# Fitting a nanobody to a clostridial DUF2922 protein

A phenylalanine on a loop, close to a lysine and a short strand, marks this site on the target, a DUF2922 domain-containing protein from Clostridium.

Target sequence: MEYSLSLVFLNTIGSKSALTITDVKQSISADEVKALMNLIIEKDFFLTSKGSFVKPYSAQLVQREVTKFEVK

Starting nanobody: QVQLQESGGGLVQAGGSLRLSCAASGNTSSVKDMGWYRQAPGKEREFVAAIINGVIRVYADSVKGRFTISRDNAKNTVYLQMNSLKPEDTAVYYCASDGRKYWGQGTQVTVSS

Structure prediction before any mutation:
């Protein structure tokens, strides 16, 4: 069972940018997600032509489950 | 100061794989953030993947599921495993640290169809 975060940020001109964080725990809280998004903004290493990230826009916790079938 | 050295670039066919390495040297005791950017001809440099605070792995949506970033703390080296490569992944790949303060020289990745 794999969990990831799909995070969307607003940049300085109001455009949206998306990032994915892998290997997050299922139990991650909204407060932890907010703190993570603010840390990403503070670190400011996601340079785009649209400027820096300025605030969170949305966040989703995504679960991936894989079932493999033997077909040989 | 921190020096960054990329390696592992090359020519590969679409669907293939490459593993890039970035070794950090110099005053590395404070290096917690390392990542990869790329620049295709005529385009701006764009974010690809990073490790933040040594533990948080972050990916641009264009590479998620295909690229994996990892770190060997003993060697102060980060790796970018690139699978299922596409021609649009063709670019010079740059390693950066400390919020894009230090940059390597870049390594060319060319994906032919």
């Amino acid at each position: 069972m794999e969990y990831s975060l799909s995070l969307v940020f607003l940049n300085t001109i109001g455009s949206k940018s998306a990032l994915t964080i892998t290997d997050v725990k299922q139990s991650i809280s909204a407060d932890e997600v907010k703190a993570l998004m603010n840390l990403i903004i503070e670190k400011d290493f996601f340079l785009t032509s649209k400027g820096s990230f300025v605030k969170p826009y949305s966040a989703q916790l995504v679960q991936r489950e894989v079932t493999k079938f033997e077909v040989k | 100061q921190v020096q960054l050295q990329e390696s592992g670039g090359g020519l590969v066919q679409a669907g293939g794989s490459l593993r890039l390495s970035c070794a950090a040297s110099g005053n590395t005791s404070s290096v917690k953030d390392m990542g990869w950017y790329r620049q295709a001809p005529g385009k701006e440099r764009e974010f690809v993947a990073a490790i933040i605070n040594g533990v948080i792995r972050v990916y641009a949506d264009s590479v998620k599921g295909r690229f994996t970033i990892s770190r060997d703390n003993a060697k102060n080296t980060v790796y970018l495993q690139m699978n299922s490569l596409k021609p649009e992944d063709t670019a010079v790949y740059y390693c950066a640290s400390d919020g894009r303060k230090y940059w390597g020289q870049g390594t060319q990745v060319t994906v032919s169809s």

That phenylalanine is target Phe45. Numbering runs sequentially along each chain rather than by an antibody scheme. All structures and binding outcomes here are computed, not measured. Each candidate is built from and compared with the incumbent, the best design so far, and mutations carry forward only when a candidate takes its place.

## Gly99→Ser

Gly99, in the binder's CDR3 loop, only grazes target Phe45. What does a small polar serine do here?

Result: Predicted binding is essentially unchanged. Ser99 hydrogen-bonds to the backbone of target Lys43, perhaps gaining no more than it costs to displace water.

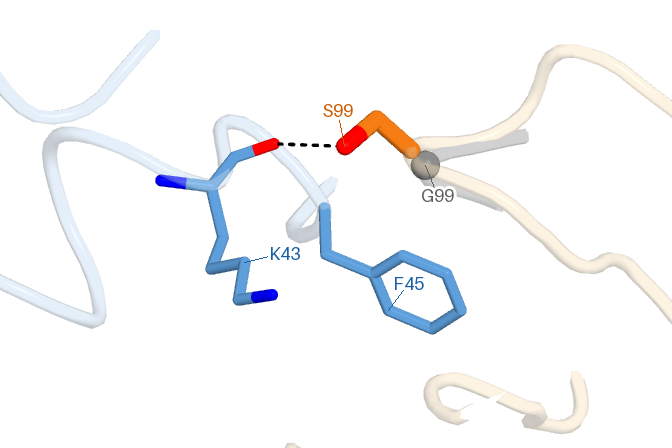
Gly99→Ser near target Lys43 and Phe45, with the old residue gray, the new one orange and the target blue. Here and below, any dashes link polar atoms that lie close in one sampled model; the text counts only contacts that most of the models share.

## Gly99→Phe

Can the same glycine, at the edge of target Phe45, give way to an aromatic ring?

Result: The calculation strongly disfavors it. Phe99 rests against target Lys43 and Phe45, but binder Asp33 and Asn53 lose their polar bonds to that lysine, suggesting that the ring crowds them out.

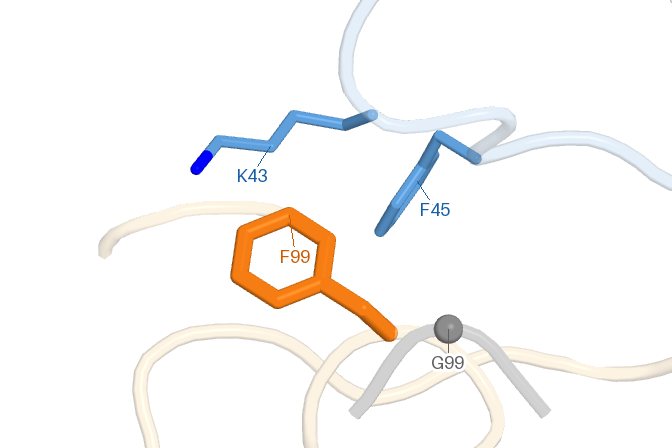
Gly99→Phe beside target Lys43 and Phe45.

## Arg57→Asn + Val58→Ile

In CDR2, Arg57 pairs backbones with target Thr22 and forms a salt bridge with Asp23, while binder Val58 touches target Leu19, Ile21 and Phe46. How do a neutral amide and a larger branched side chain compare?

Result: This candidate is inferior by the score. The backbone bond survives, the salt bridge goes, and Ile58 also reaches target Ile40. Either mutation could be responsible.

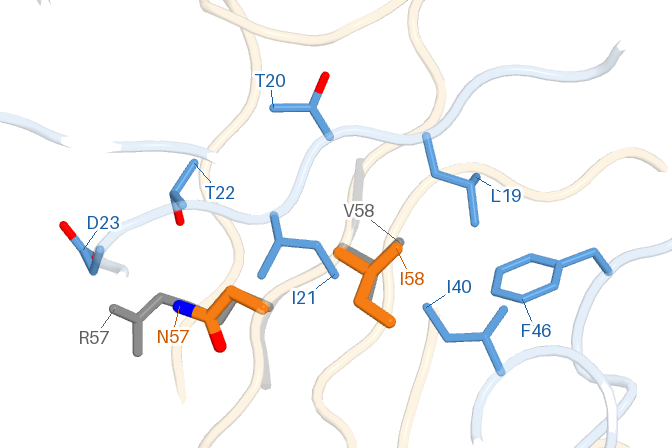
Arg57→Asn + Val58→Ile with target Ile21, Thr22, Asp23 and Ile40.

## Ala50→Phe

Ala50 in CDR2 has no lasting contact with the target. What happens when phenylalanine extends its reach?

Result: Predicted binding is reduced. Phe50 meets target Ile40, Phe45 and Phe46, but binder Phe47 leaves target Leu19 and binder Asn53 releases target Lys43. The ring may wedge its neighbors out of position.

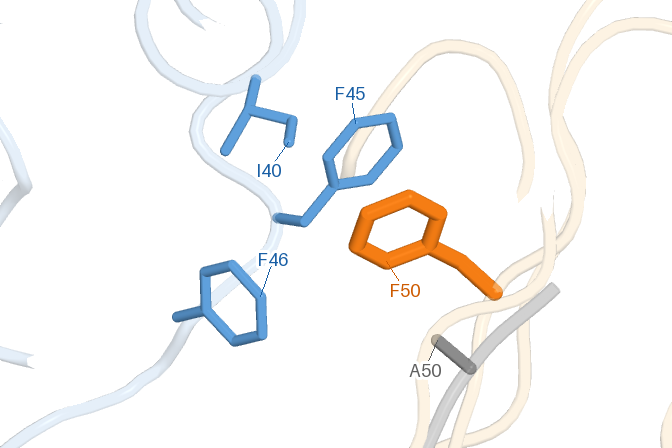
Ala50→Phe among target Ile40, Phe45 and Phe46.

## Arg57→His + Tyr59→Gln

Arg57 engages target Thr22 and Asp23; its CDR2 neighbor Tyr59 pairs backbones with target Thr20 and leans on Thr22. Do histidine and glutamine suit this strand?

Result: The pair is expected to hurt. The backbone bonds persist, but Gln59 leans on target Thr20 instead, and binder Asp61 loses its hydrogen bond there. Side chains apparently matter even where backbones do the pairing.

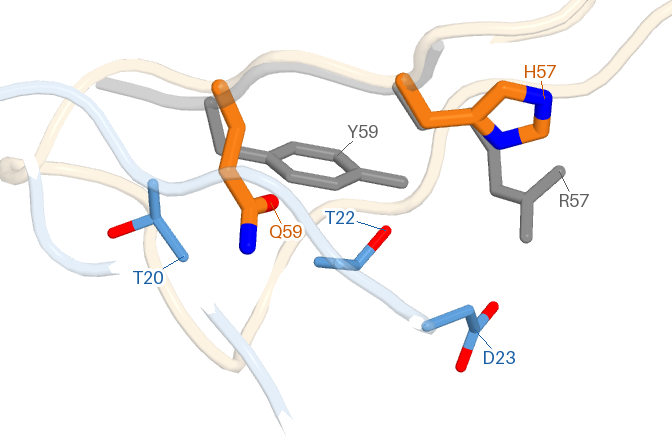
Arg57→His + Tyr59→Gln opposite target Thr20, Thr22 and Asp23.

## Val58→Leu

Binder Val58 sits against target Leu19, Ile21 and Phe46. How does this hydrophobic patch receive the longer leucine?

Result: The candidate is expected to be a weaker binder. Leu58 trades target Leu19 for Ile40, and binder Ile52 slips off target Phe45, hinting that there is little spare room.

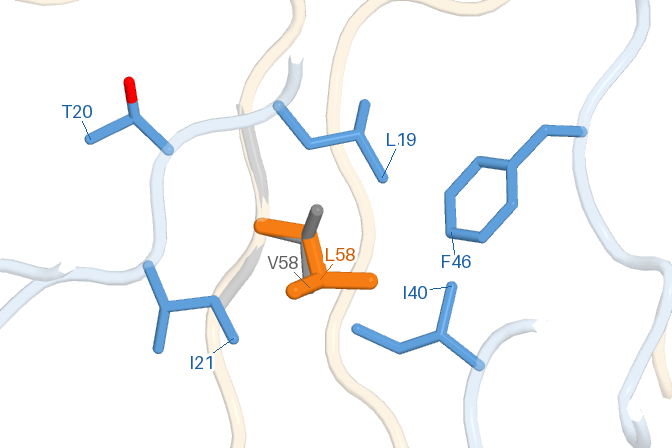
Val58→Leu with target Leu19, Ile21, Ile40 and Phe46.

## Val58→Pro

What if compact, rigid proline replaces that valine against target Leu19, Ile21 and Phe46?

Result: Predicted binding is sharply reduced, and no reliable complex emerges. Proline probably distorts the backbone that binder residues 57 and 59 present to the target strand.

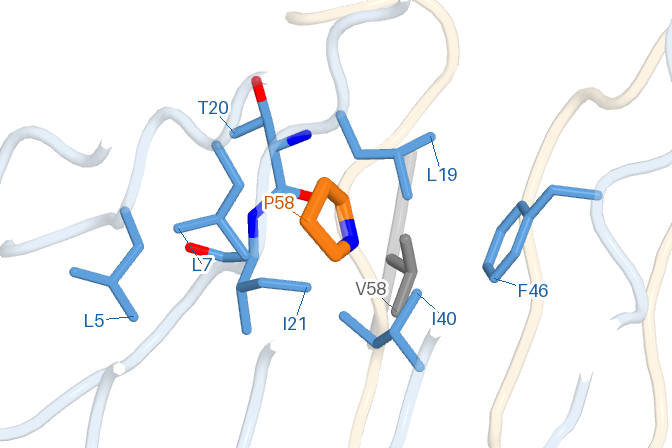
Val58→Pro overlaid on the earlier design's pose, near target Leu19, Thr20 and Ile21.

## Arg57→Tyr + Val58→Ile

Binder Arg57 bridges to target Asp23, and binder Val58 occupies the hydrophobic patch. How does isoleucine fare with an aromatic neighbor?

Result: The combination is far inferior by the score. The nanobody cannot be placed with confidence, so no contacts are available to explain why.

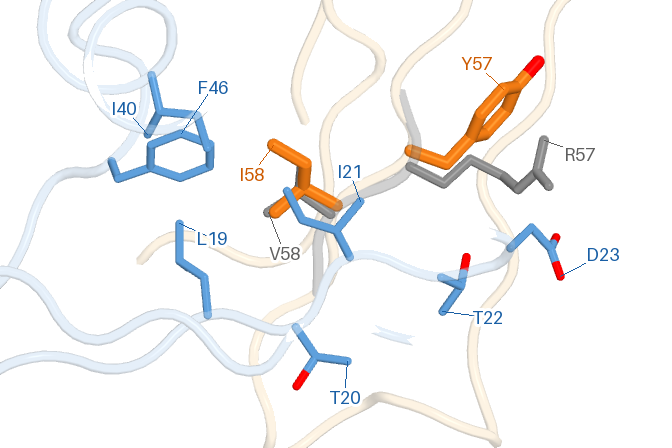
Arg57→Tyr + Val58→Ile with target Leu19, Ile21, Asp23 and Phe46.

## Ile52→Phe + Gly99→Asp

Ile52 in CDR2 lies against target Phe45 and Phe46, and binder Gly99 skims the former. What do an added ring and a negative charge bring?

Result: The calculation disfavors them. Phe52 exchanges target Phe45 for Ile40, Asp99 remains peripheral, and binder Asn53 loses its bond to target Lys43. Bulk or charge could be the cause.

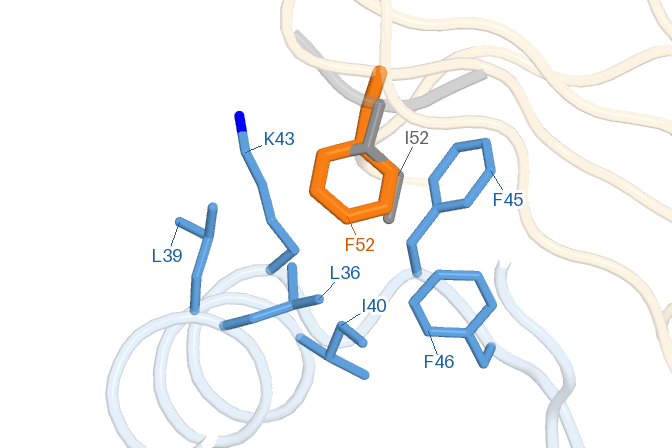
Ile52→Phe among target Ile40, Lys43, Phe45 and Phe46.

## Arg57→Lys + Val58→Ala

Binder Arg57 holds target Thr22 and Asp23, while binder Val58 covers target Leu19, Ile21 and Phe46. What follows from keeping the charge and shrinking its neighbor?

Result: Predicted binding is improved, and this candidate becomes the incumbent. Lys57 keeps the backbone bond, without a salt bridge in this model, and Ala58 just brushes target Thr20 and Ile21. The contacts do not explain the gain, though less bulk might let the strands settle together.

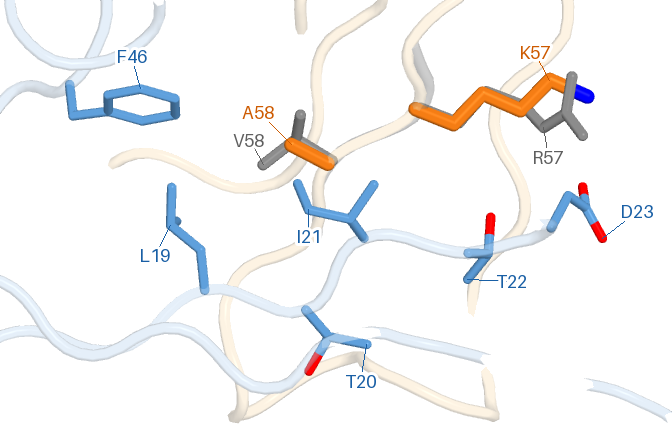
Arg57→Lys + Val58→Ala along target Thr20, Ile21, Thr22 and Asp23.

## Gly35→Tyr

Gly35 in CDR1 makes no consistent target contact. Is there a place here for tyrosine?

Result: The mutation is expected to help and joins the incumbent. Tyr35 settles against target Phe45 as binder Asp33 loses that contact. An aromatic ring is plausibly a better partner for phenylalanine than a carboxylate is.

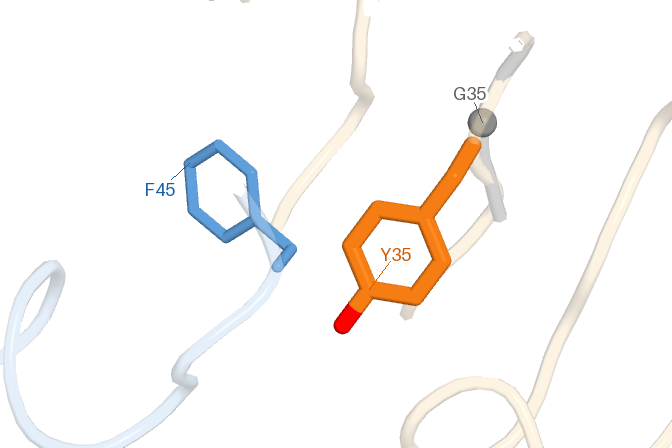
Gly35→Tyr beside target Phe45.

## Thr28→Ile + Asp98→Glu

Neither Thr28 in CDR1 nor Asp98 in CDR3 steadily touches the target. Do a greasier side chain and a longer acid register?

Result: Predicted binding is about the same, so the incumbent stays. Neither new residue finds a lasting partner on the target.

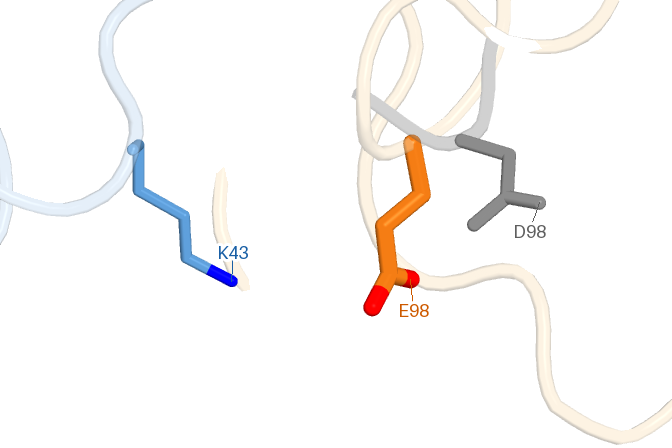
Asp98→Glu with target Lys43.

## Met34→Ile + Asp98→Glu

Met34 in CDR1, like binder Asp98, lacks a regular target contact. How does the longer acid behave alongside isoleucine here?

Result: This candidate is superior by the score, and both mutations carry forward. Glu98 now forms a salt bridge with target Lys43. Ile34 stays off the interface but may help position the acid from within the fold; its separate effect is untested.

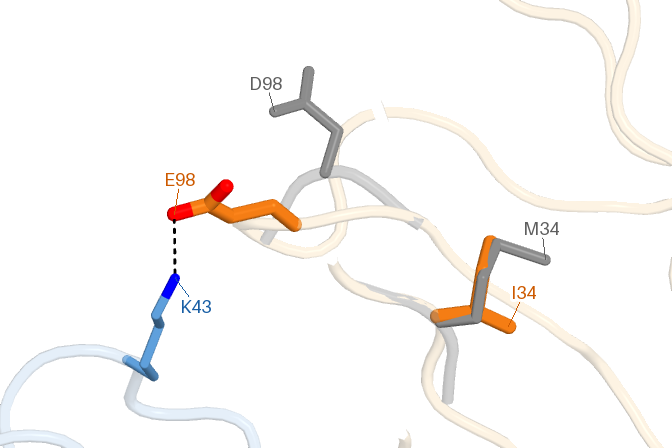
Met34→Ile + Asp98→Glu with target Lys43.

## Ala50→Leu + Ile52→Phe

In the incumbent, Ala50 touches target Phe45, and Ile52 touches target Lys43 and Phe45. What comes of enlarging both?

Result: The pair is heavily disfavored by the calculation, which finds no dependable arrangement of the complex. Overcrowding is plausible, given how earlier candidates with larger residues at these positions fared.

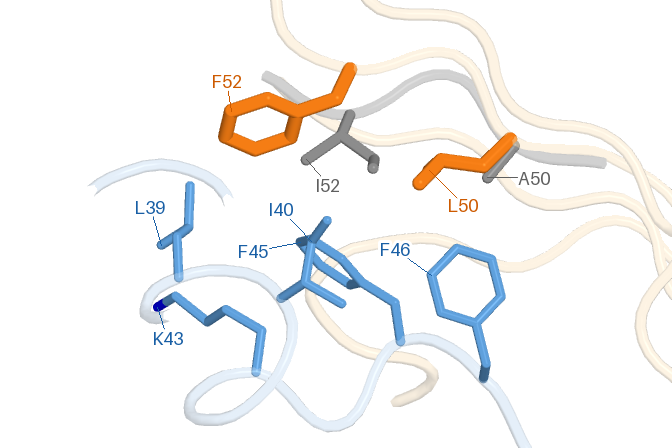
Ala50→Leu + Ile52→Phe near target Lys43, Phe45 and Phe46.

## Tyr35→Gly + Ala58→Val

Binder Tyr35 rests on target Phe45, and binder Ala58 lightly touches target Thr20 and Ile21. What if both revert to their starting residues?

Result: A much weaker binder is expected. Val58 regains target Leu19 and Ile21, but Gly35 scarcely reaches target Phe45, binder Tyr37 and Ile52 stop packing against it, and binder Glu98 loses its salt bridge. The hold on the target loop seems to loosen.

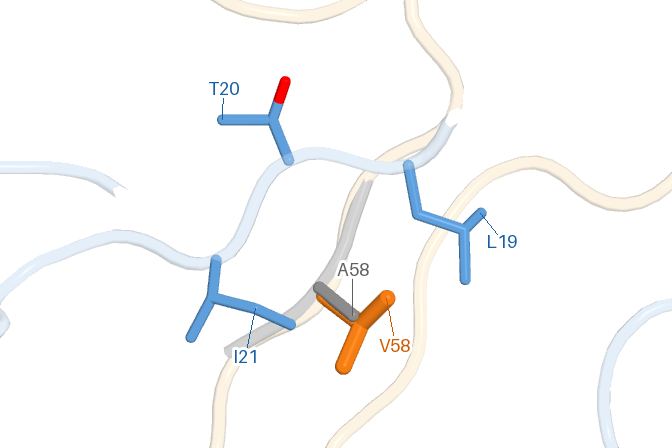
Ala58→Val opposite target Leu19, Thr20 and Ile21.

## Asn53→Trp + Glu98→Ser

Target Lys43 has a hydrogen bond with CDR2's Asn53 and a salt bridge with CDR3's Glu98. Can tryptophan and serine serve in their place?

Result: Predicted binding is greatly reduced. Trp53 lies against target Leu39 and Lys43, while Ser98 has no stable contact. Packing probably cannot repay the lysine for its lost polar partners.

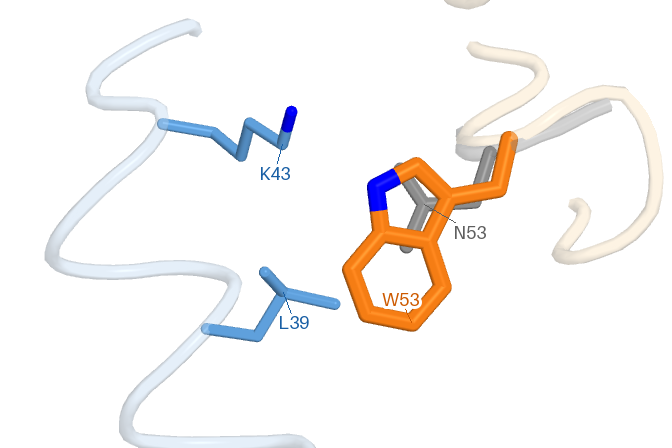
Asn53→Trp beside target Leu39 and Lys43.

## Ile56→Val

Ile56 in CDR2 spans target Ile21 on the strand and Leu36 on the helix. How much does one carbon matter?

Result: Removing it is expected to hurt badly. Val56 touches the same residues, so the contacts alone do not account for the drop; looser packing is one possibility.

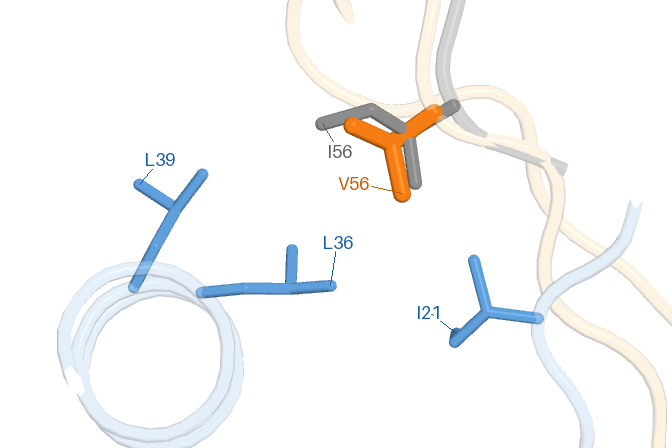
Ile56→Val with target Ile21, Leu36 and Leu39.

## Tyr35→Gly + Ala58→Pro

Binder Tyr35 meets target Phe45, while binder Ala58 skirts target Thr20 and Ile21. How do flexible glycine and rigid proline work together?

Result: The candidate is far inferior by the score, and its placement is uncertain. Proline may again disturb strand pairing, although the missing ring could also contribute.

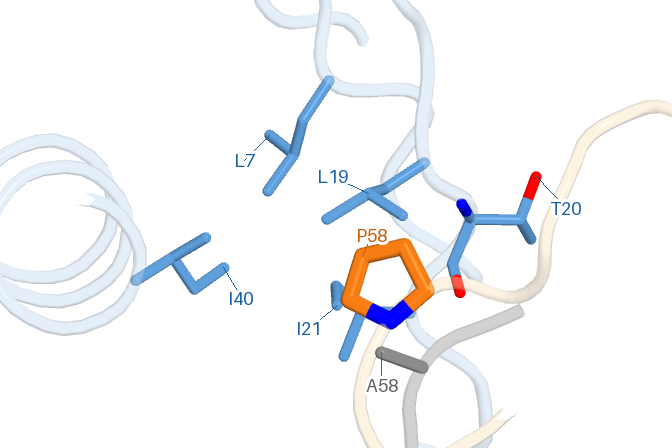
Ala58→Pro overlaid on the earlier design's pose, near target Leu19, Thr20 and Ile21.

## Tyr35→Gly

What happens when the only mutation removes binder Tyr35 from its place against target Phe45?

Result: The calculation strongly disfavors it. Gly35 has no steady contact, and although binder Asp33 returns to target Phe45, binder Lys57 and Glu98 lose the salt bridges they make in the incumbent. The tyrosine seems to steady the wider interface, and its loss could suffice to explain both paired candidates that removed it.

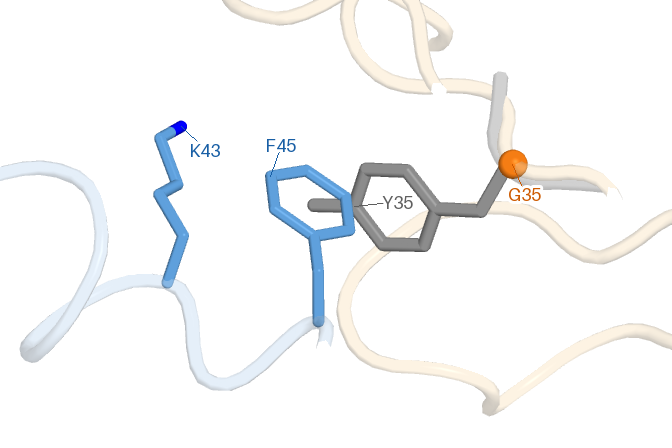
Tyr35→Gly with target Lys43 and Phe45.

## What this target wants from a binder

The best design carries Met34→Ile + Gly35→Tyr + Arg57→Lys + Val58→Ala + Asp98→Glu. It is far superior to the start by the score, and its interface is predicted with confidence.

Final nanobody: QVQLQESGGGLVQAGGSLRLSCAASGNTSSVKDIYWYRQAPGKEREFVAAIINGVIKAYADSVKGRFTISRDNAKNTVYLQMNSLKPEDTAVYYCASEGRKYWGQGTQVTVSS

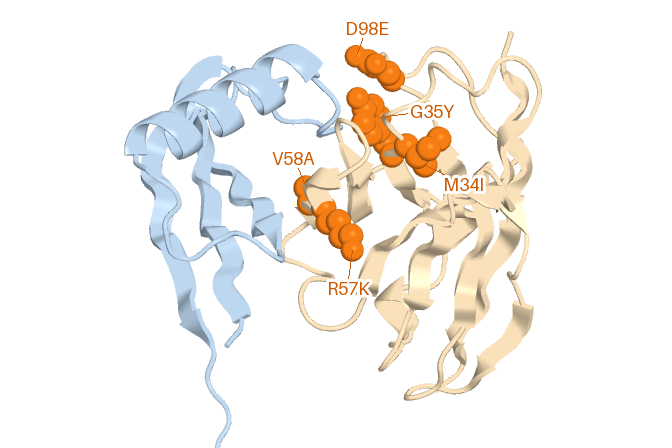
The final complex, with the target pale blue, the binder pale orange and side chains that differ from the start as orange spheres.

The predictions favor an aromatic cradle for target Phe45, built from binder Tyr35, Tyr37 and Phe47 and completed by the smaller Ala50 and Ile52. They also favor polar partners for target Lys43: binder Asp33, Asn53 and Glu98, the last accompanied by Ile34. Nearby, binder Arg100 pairs with target Asp44.

Along the target strand, the preferred binder keeps backbone hydrogen bonds at Lys57 and Tyr59, with a small alanine between them and a full-length isoleucine at 56. The calculations argue against proline or larger aliphatic residues at 58, extra bulk at 50 and 52, phenylalanine at 99, and new hydrophobic contacts that cost target Lys43 its polar partners.